# Shaping a minibinder for a phage gp6-like connector protein

The target is a phage gp6-like head-tail connector protein from Phyllobacteriaceae: MWYTPTVSVAPTSEPVSLVEAKRHARVDATYDDDYLTDLISVARNHVEKYCGAALATQTVVVKADAWSDFTNLSVFPVQSIASIAYVDAVGVTQTLDAAVYELRGDAIILKYGQSWPSVQTGSLITVTAVIGATAVEPAVKHAILIRLADLYESRGSEDESGWTAFDALLSNHRYY

The starting design is a 75-residue minibinder: SSPSEERFRIFKMRLAELDVMYYYDKYRESRDPEERKENIKKTKETLEGLIENYPEQPEHRIFYEKIKAIEKELN

The two are predicted to dock like this:
């Protein structure tokens, strides 16, 4: 099984710019620029949870029990595999040669003629991966902007998180 | 199907649902009659695809009936 990923390199760019966020929220002043920048990240994370996908490029570390777990990565979408580390049968930490494997969609498969090395019983295999969508569609940007405007108006209050414009699309199916 | 395939299938459904929200919001915000008709048409077409590909989600049909009524009023 795959364990909970950890972010080792946070996103350095967002799918929504500060200029776009300020225009959508109708903010002319600059004194909230740092706050709005933080809200872009929060809003993106909300949309990521809805879609089940990373929407900004970031580096994560994720651990697996066995090589057989590599047919279904727990993170999505995967851009590249930076490294794979394992503990060998004699207890030495090794970095798997990149010539052994390739990324195919959301799986890591063996290259022709290669095999997975022996691992120490009970050890974890550590994958460092670059994940996230490299570009987002206008609808995804719109969803982020809607969530951000809701958060900015409430100053980050979570008391209406279940009734946001984003969740309201699904609730509006029932309302209307 | 594998867990990865089902996750990708749901991801595509969620993207299409965001498209519905996007076109519907553009319809609501526009005062141009032709833009309103165009965005309702896109909302309807996106929902038709959702109903076809994700019949297990009854919410799509409920909203589709609302969109058809709006389209009829616009024409």
């Amino acid at each position: 099984m795959w364990y909970t990923p950890t972010v080792s390199v946070a996103p350095t760019s967002e799918p929504v710019s500060l200029v776009e966020a300020k225009r959508h929220a109708r903010v002319d002043a600059t004194y909230d620029d740092d706050y709005l920048t933080d809200l872009i990240s929060v809003a993106r994370n909300h949309v990521e949870k809805y879609c089940g996908a990373a929407l900004a490029t970031q580096t994560v570390v994720v651990k697996a029990d066995a090589w057989s777990d590599f047919t279904n990565l727990s993170v999505f979408p995967v851009q590249s595999i930076a490294s794979i580390a394992y503990v060998d049968a004699v207890g030495v930490t090794q970095t798997l040669d990149a010539a052994v494997y390739e990324l195919r969609g959301d799986a890591i498969i063996l290259k022709y003629g290669q095999s997975w090395p022996s691992v120490q019983t009970g050890s974890l295999i550590t994958v460092t991966a670059v994940i996230g969508a490299t570009a987002v569609e206008p609808a995804v940007k719109h969803a982020i902007l809607i969530r951000l405007a809701d958060l900015y108006e409430s100053r980050g209050s979570e008391d209406e998180s279940g009734w946001t414009a984003f969740d309201a699309l699904l609730s509006n199916h029932r309302y209307y | 199907s594998s867990p990865s395939e089902e996750r990708f299938r749901i991801f595509k459904m969620r993207l299409a649902e965001l498209d519905v929200m996007y076109y519907y919001d553009k319809y609501r915000e526009s005062r141009d009659p032709e833009e309103r008709k165009e965005n309702i048409k896109k909302t309807k077409e996106t929902l038709e695809g959702l109903i076809e590909n994700y019949p297990e989600q009854p919410e799509h049909r409920i909203f589709y009936e609302k969109i058809k009524a709006i389209e009829k009023e616009l024409n």

The site on the target combines helical surfaces around Tyr50, His142 and Phe166 with loops bearing Leu73, Phe76, Asp106 and Glu137. All structures and binding effects here come from computation rather than measurement. Each trial makes one or two swaps in the parent, the best binder so far.

## Trial 1

Problem: Will swapping glutamate 17 to glutamine and tyrosine 24 to phenylalanine let the binder engage the target more strongly in the model?

Solution: Yes, predicted binding is stronger, and both swaps carry forward. Gln17 keeps glutamate's hydrogen bond to target Tyr50 and its packing against Leu170. Neither ring at position 24 touches the target steadily, so the contacts leave the gain unexplained.

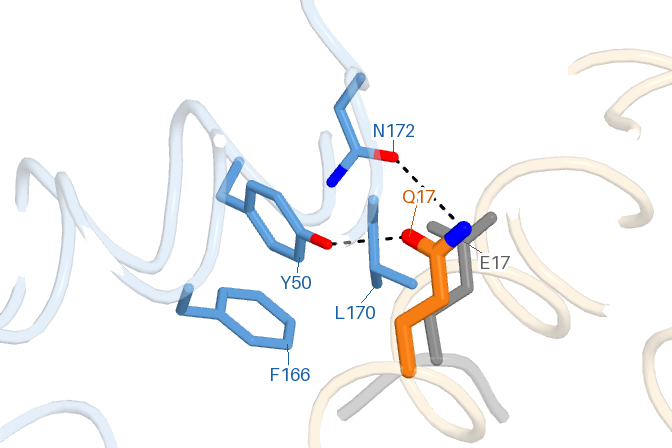
Glutamate 17 (gray) to glutamine (orange), with target Tyr50, Phe166 and Leu170 in blue. Here and below, any dashes link polar atoms that lie close in one sampled model; the description keeps to bonds found in a majority of the models.

## Trial 2

Problem: Is predicted binding preserved on changing serine 4 to aspartate and arginine 14 to valine?

Solution: No, it falls sharply, and the binder cannot be placed reliably. In the parent, Ser4 hydrogen-bonds to target Asn72 and Asp106, while Arg14 lies against target Tyr50 and Cys51. Asp4 may repel the target's Asp106, but either swap could be responsible.

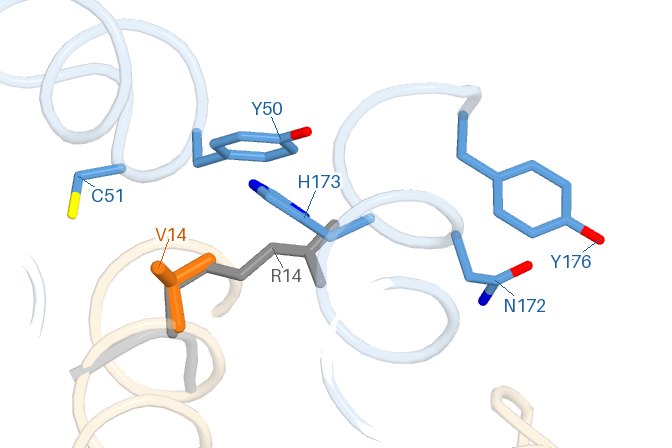
Arginine 14 to valine, with target Tyr50, Cys51 and His173.

## Trial 3

Problem: Does glutamine 17 to isoleucine tighten or loosen the modelled complex?

Solution: It loosens it. Isoleucine still meets target Leu170, but its hydrocarbon side chain cannot hydrogen-bond to Tyr50, a likely reason for the loss. Binder Arg7 also loses contact with target Phe76, and binder Glu59 with target Leu170.

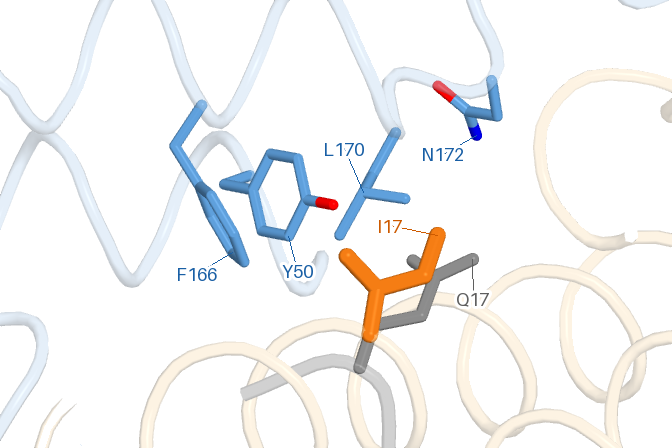
Glutamine 17 to isoleucine, with target Tyr50 and Leu170.

## Trial 4

Problem: Do proline 3 to lysine and aspartate 25 to leucine undermine what the parent does well?

Solution: Yes, predicted binding weakens. Lys3 rests against target Asn72, which proline only grazes. Leu25 trades aspartate's hydrogen bond to target His142 for contact with Ile146 and Gly162. The added packing may not repay the lost bond, though neither swap is tested alone.

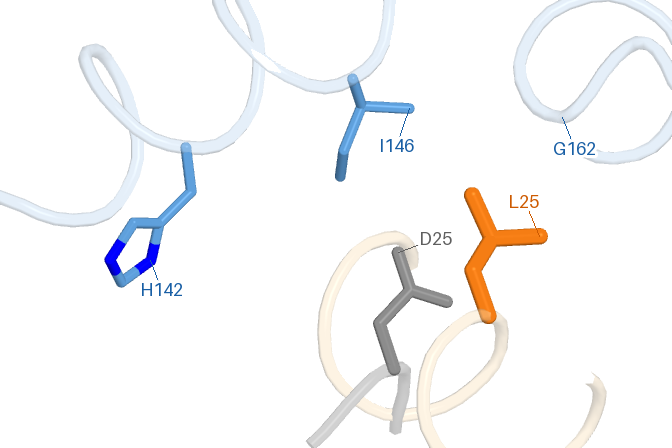
Aspartate 25 to leucine, with target His142, Ile146 and Gly162.

## Trial 5

Problem: Will phenylalanine 11 to aspartate strengthen the binder's predicted hold?

Solution: No, the design fares far worse, with no dependable bound arrangement. Phe11 covers target Cys51, Ala53 and Phe76. Aspartate probably fails both by removing that cover and by placing a charge against a largely nonpolar patch.

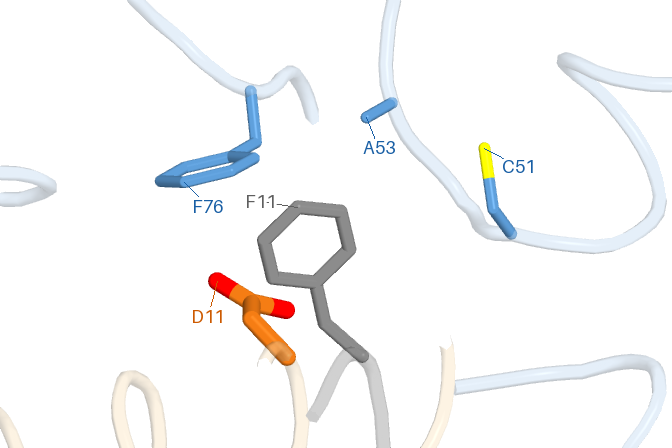
Phenylalanine 11 to aspartate, with target Cys51, Ala53 and Phe76.

## Trial 6

Problem: Is predicted binding preserved in the phenylalanine 11 to tyrosine variant?

Solution: It is preserved and improved, and Tyr11 joins the parent. The ring still covers target Cys51, Ala53 and Phe76. The binder shifts, bringing its Gln17 and His60 against target Phe166 as its Met21 leaves that ring. The hydroxyl shows no hydrogen bond to the target, so the benefit may come from this repositioning.

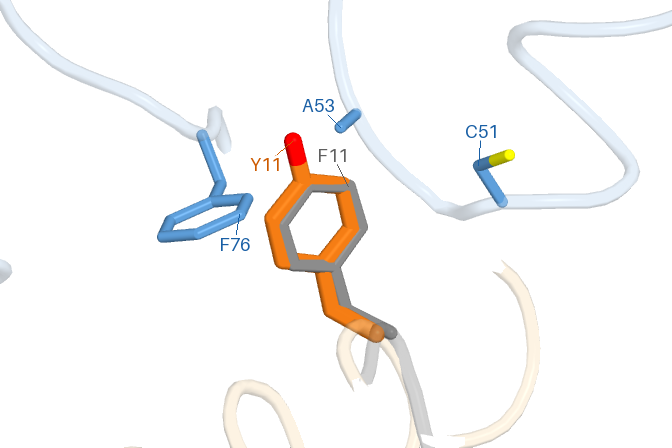
Phenylalanine 11 to tyrosine, with target Cys51, Ala53 and Phe76.

## Trial 7

Problem: In the model, does leucine 47 to proline tighten or loosen the complex?

Solution: The modelled complex loosens. Leu47 reaches from the binder's second helix to target Phe166, whereas proline makes no lasting contact. Lacking a backbone amide hydrogen, proline may also disturb that helix.

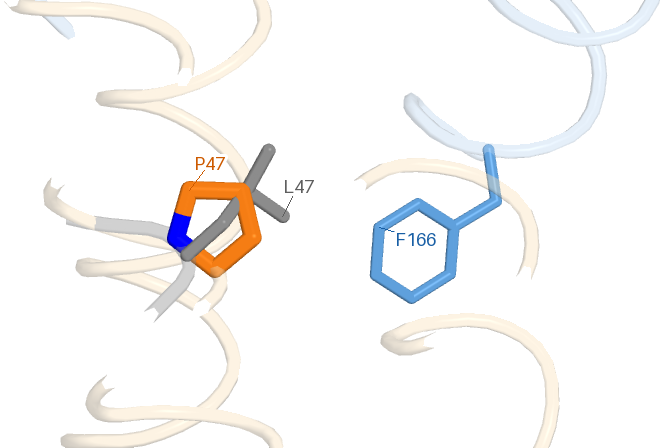
Leucine 47 to proline, with target Phe166.

## Trial 8

Problem: Do leucine 18 to methionine and aspartate 25 to lysine undermine the parent's predicted binding?

Solution: Yes, severely. Met18 stays against target Tyr50, Val140 and Ala143, exchanging Ala139 for Val47. Lys25 leaves target His142 for Ile146 and a salt bridge with Asp150. The binder shifts, and its Ser4, Met21 and Tyr22 each lose an interaction. A new salt bridge does not guarantee a better interface.

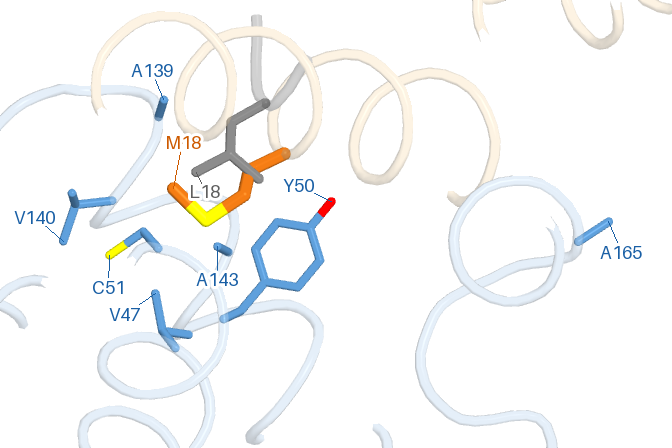
Leucine 18 to methionine, with target Val47, Tyr50, Val140 and Ala143.

## Trial 9

Problem: Will glutamine 17 to tryptophan and isoleucine 70 to phenylalanine make the modelled binder engage more strongly?

Solution: No, it is predicted to engage less strongly. Trp17 gives up target Tyr50 and Phe166, instead bonding to the backbone of Leu169 and touching Asn172 and His173. The binder moves, perhaps to accommodate the bulky ring. Position 70 has no steady target contact either way, although Phe70 could affect the binder's own fold.

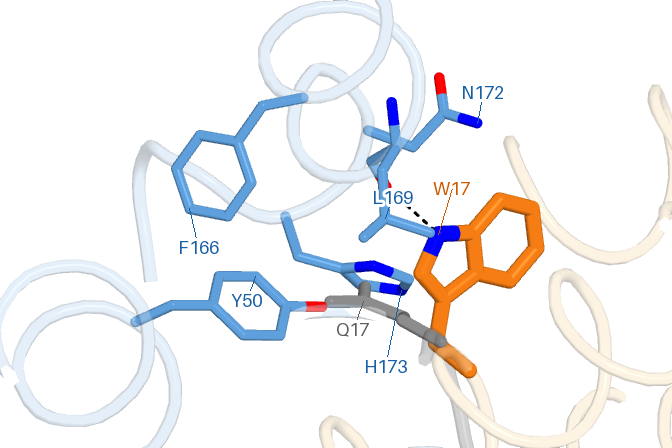
Glutamine 17 to tryptophan, with target Tyr50, Leu169 and His173.

## Trial 10

Problem: Is computed binding preserved with arginine 14 to valine alone?

Solution: No, it is reduced. Valine still touches target Tyr50 and Cys51 but cannot supply arginine's hydrogen bond to the Tyr50 backbone. The setback is smaller than in trial 2, suggesting that Asp4 adds harm there, although the parents differ.

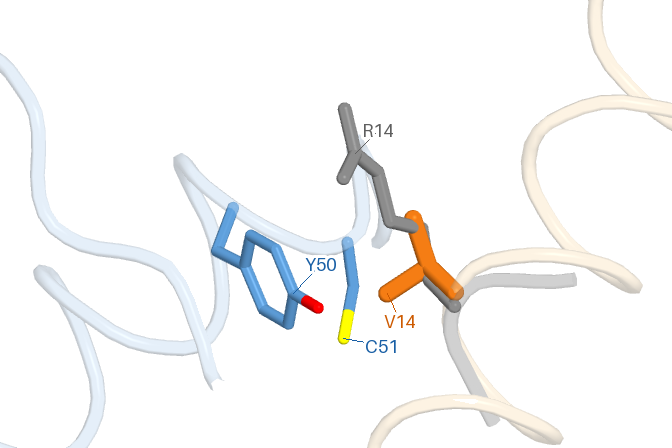
Arginine 14 to valine, with target Tyr50 and Cys51.

## Trial 11

Problem: Do phenylalanine 8 to arginine and methionine 21 to leucine tighten or loosen the modelled complex?

Solution: They tighten it, and both carry forward. Arg8 retains contact with target Phe76 and adds a salt bridge to Asp106, its long chain and charged tip suiting these aromatic and acidic neighbours. Leu21 keeps target Leu169 but loses Ala143 and Ala165. The bridge is a plausible benefit, but the gain belongs to the pair.

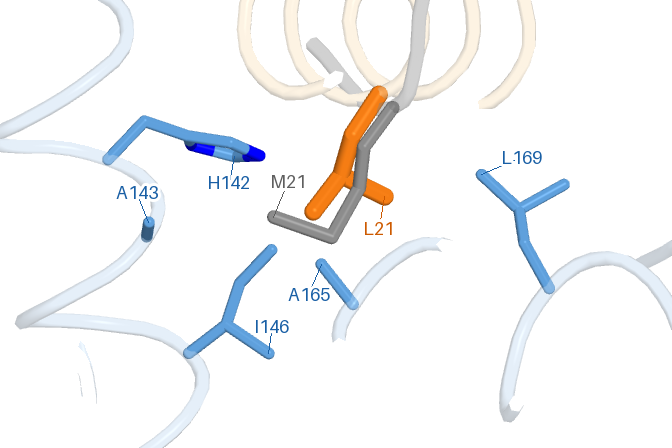
Methionine 21 to leucine, with target Ala143, Ala165 and Leu169.

## Trial 12

Problem: Do arginine 7 to leucine and aspartate 25 to leucine undermine the parent's strengths?

Solution: Yes, predicted binding drops steeply. Arg7 hydrogen-bonds to the backbone of target Leu73, lies against Phe76 and pairs with Asp106, while leucine merely brushes Leu73. Leu25 touches target His142 and Ile146 without aspartate's hydrogen bond. Losing polar anchors at two distant points on the first helix probably explains the drop.

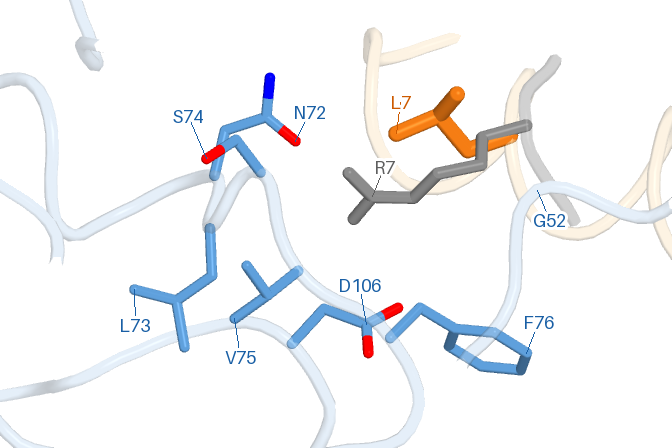
Arginine 7 to leucine, with target Leu73, Phe76 and Asp106.

## Trial 13

Problem: Will tyrosine 22 to asparagine and glutamate 59 to asparagine strengthen predicted engagement?

Solution: No, it becomes much weaker. Asn22 gains a hydrogen bond to target His142 but loses the ring's packing against Pro138 and Ala139. Position 59 moves from target Phe166 to Leu169. The binder shifts and its Asp25 loses target His142, so the new bond may simply displace an existing one.

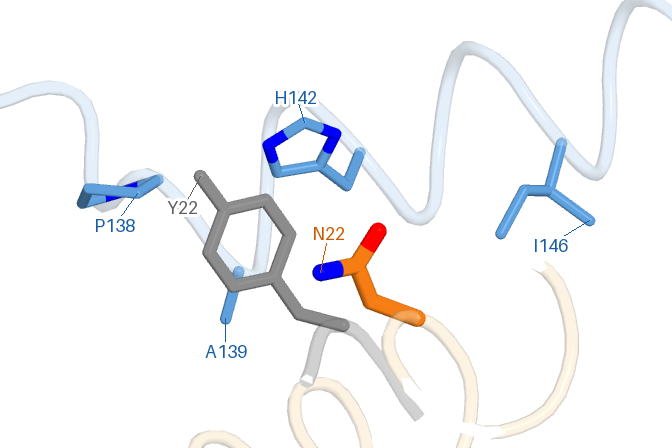
Tyrosine 22 to asparagine, with target Pro138, Ala139 and His142.

## Trial 14

Problem: Does predicted binding hold up with arginine 14 to phenylalanine?

Solution: No, it is greatly reduced. Like valine, phenylalanine contacts target Tyr50 and Cys51 without the backbone hydrogen bond. It also shifts the binder, separating Gln17 from target Phe166 and Leu21 from target Leu169, which may explain the heavier penalty.

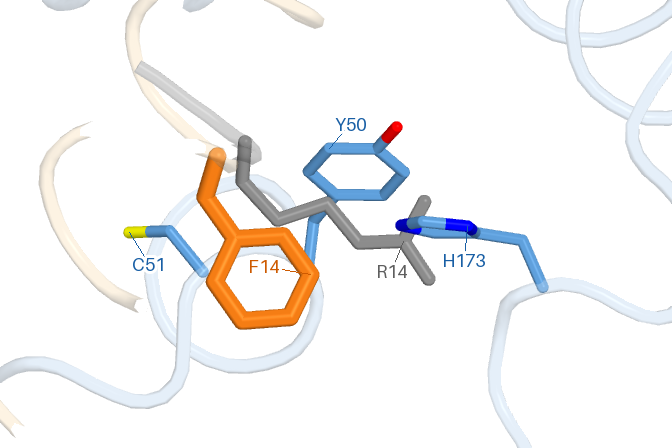
Arginine 14 to phenylalanine, with target Tyr50, Cys51 and His173.

## Trial 15

Problem: Does aspartate 19 to lysine tighten or loosen the computed complex?

Solution: Neither; predicted binding is about the same, and the parent stays. Lysine replaces a like-charge encounter with target Glu137 with a salt bridge. The contacts do not explain why this brings no gain, though water may screen the charges.

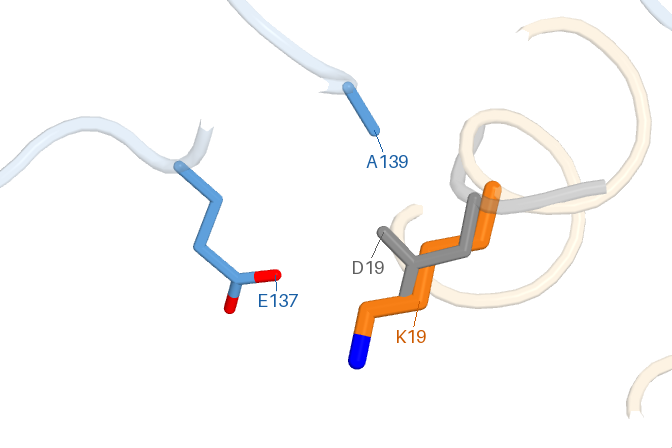
Aspartate 19 to lysine, with target Glu137 and Ala139.

## Trial 16

Problem: Do leucine 18 to tyrosine and arginine 28 to glutamate undermine the parent's modelled grip?

Solution: Yes, by a wide margin. Tyr18 gains target Val47, Cys51 and Ala139 but loses Val140 and Trp163, while Glu28 lacks arginine's contact with target Tyr176. Binder Arg14 also switches its hydrogen bond from the backbone of target Tyr50 to its side chain. Tyrosine may crowd this nonpolar pocket, though Glu28 could share the blame.

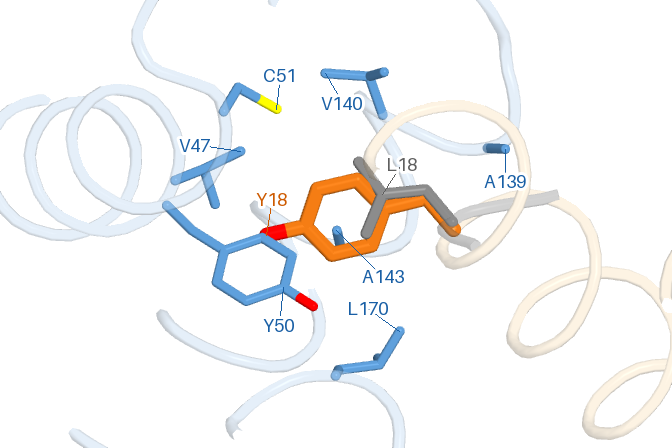
Leucine 18 to tyrosine, with target Val47, Tyr50, Val140 and Ala143.

## Trial 17

Problem: Will arginine 8 to phenylalanine and glutamine 17 to glutamate let the binder engage more strongly in the model?

Solution: No, it is predicted to engage about as strongly, and the parent stays. Phe8 keeps target Phe76 without the Asp106 bridge. Glu17 retains the hydrogen bond to target Tyr50 and adds packing there, while binder Arg28 gains a bond to the backbone of target Leu169. Both swaps restore starting residues, so either their effects are small or they offset each other.

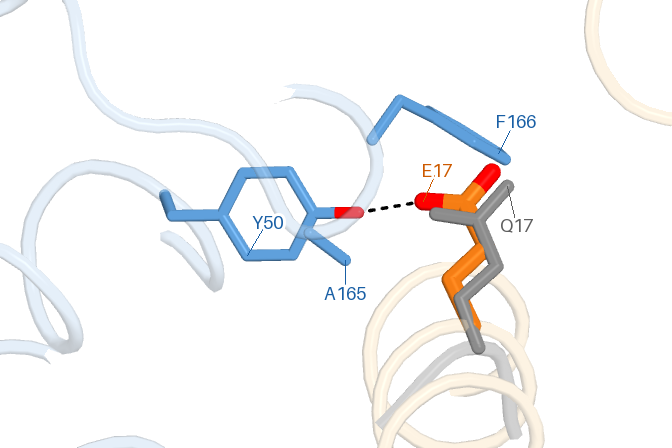
Glutamine 17 to glutamate, with target Tyr50, Ala165 and Phe166.

## Trial 18

Problem: Is predicted binding preserved with arginine 7 to glutamine and aspartate 25 to glutamate?

Solution: No, it is reduced. Gln7 only skims target Leu73, giving up arginine's backbone bond there and its contacts with Phe76 and Asp106. Glu25 keeps the negative charge and touches target His142, but loses the hydrogen bond. Polarity alone seems insufficient without suitable reach and geometry, though the two effects cannot be separated.

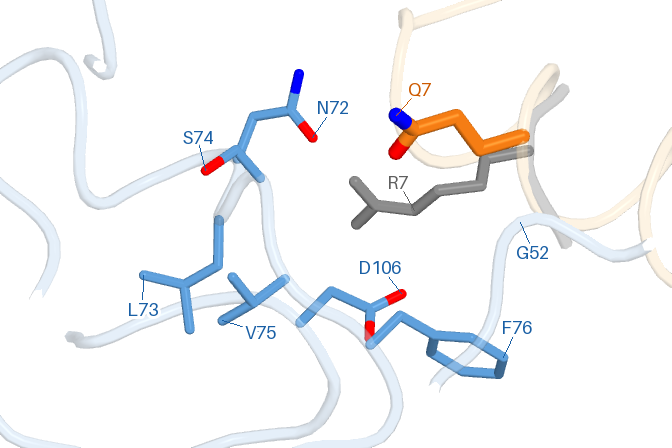
Arginine 7 to glutamine, with target Leu73, Phe76 and Asp106.

## What this target wants

The best design comes from trial 11: SSPSEERRRIYKMRLAQLDVLYYFDKYRESRDPEERKENIKKTKETLEGLIENYPEQPEHRIFYEKIKAIEKELN

It carries phenylalanine 8 to arginine, phenylalanine 11 to tyrosine, glutamate 17 to glutamine, methionine 21 to leucine and tyrosine 24 to phenylalanine. It is predicted to bind far better than the starting design, with a confidently modelled interface.

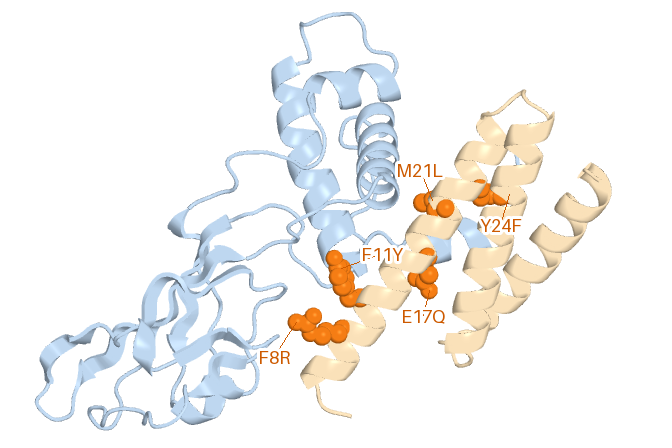
The final complex, with the target pale blue, the binder pale orange and side chains that differ from the start as orange spheres.

The predictions favor an interface carried by the binder's first helix. Position 11 wants an aromatic ring over target Cys51, Ala53 and Phe76, with tyrosine the best tried. Paired swaps also point to leucine at 18, against target Val140 and Ala143, and tyrosine at 22, across target Pro138, Ala139 and His142.

Around this packing, they favor well-placed polar groups: arginine at 14 for the backbone of target Tyr50, and glutamine or glutamate at 17 for its side chain. On evidence from paired swaps only, position 7 prefers arginine for target Leu73, Phe76 and Asp106, and position 25 prefers aspartate for target His142. Binder positions 8 and 19 appear more tolerant.

The predictions argue against aspartate at 11, proline at 47 in the second helix and, less certainly, longer or bulkier side chains at 18. Above all, they discourage trading the hydrogen bonds at binder positions 7, 14, 17 and 25 for nonpolar contact alone.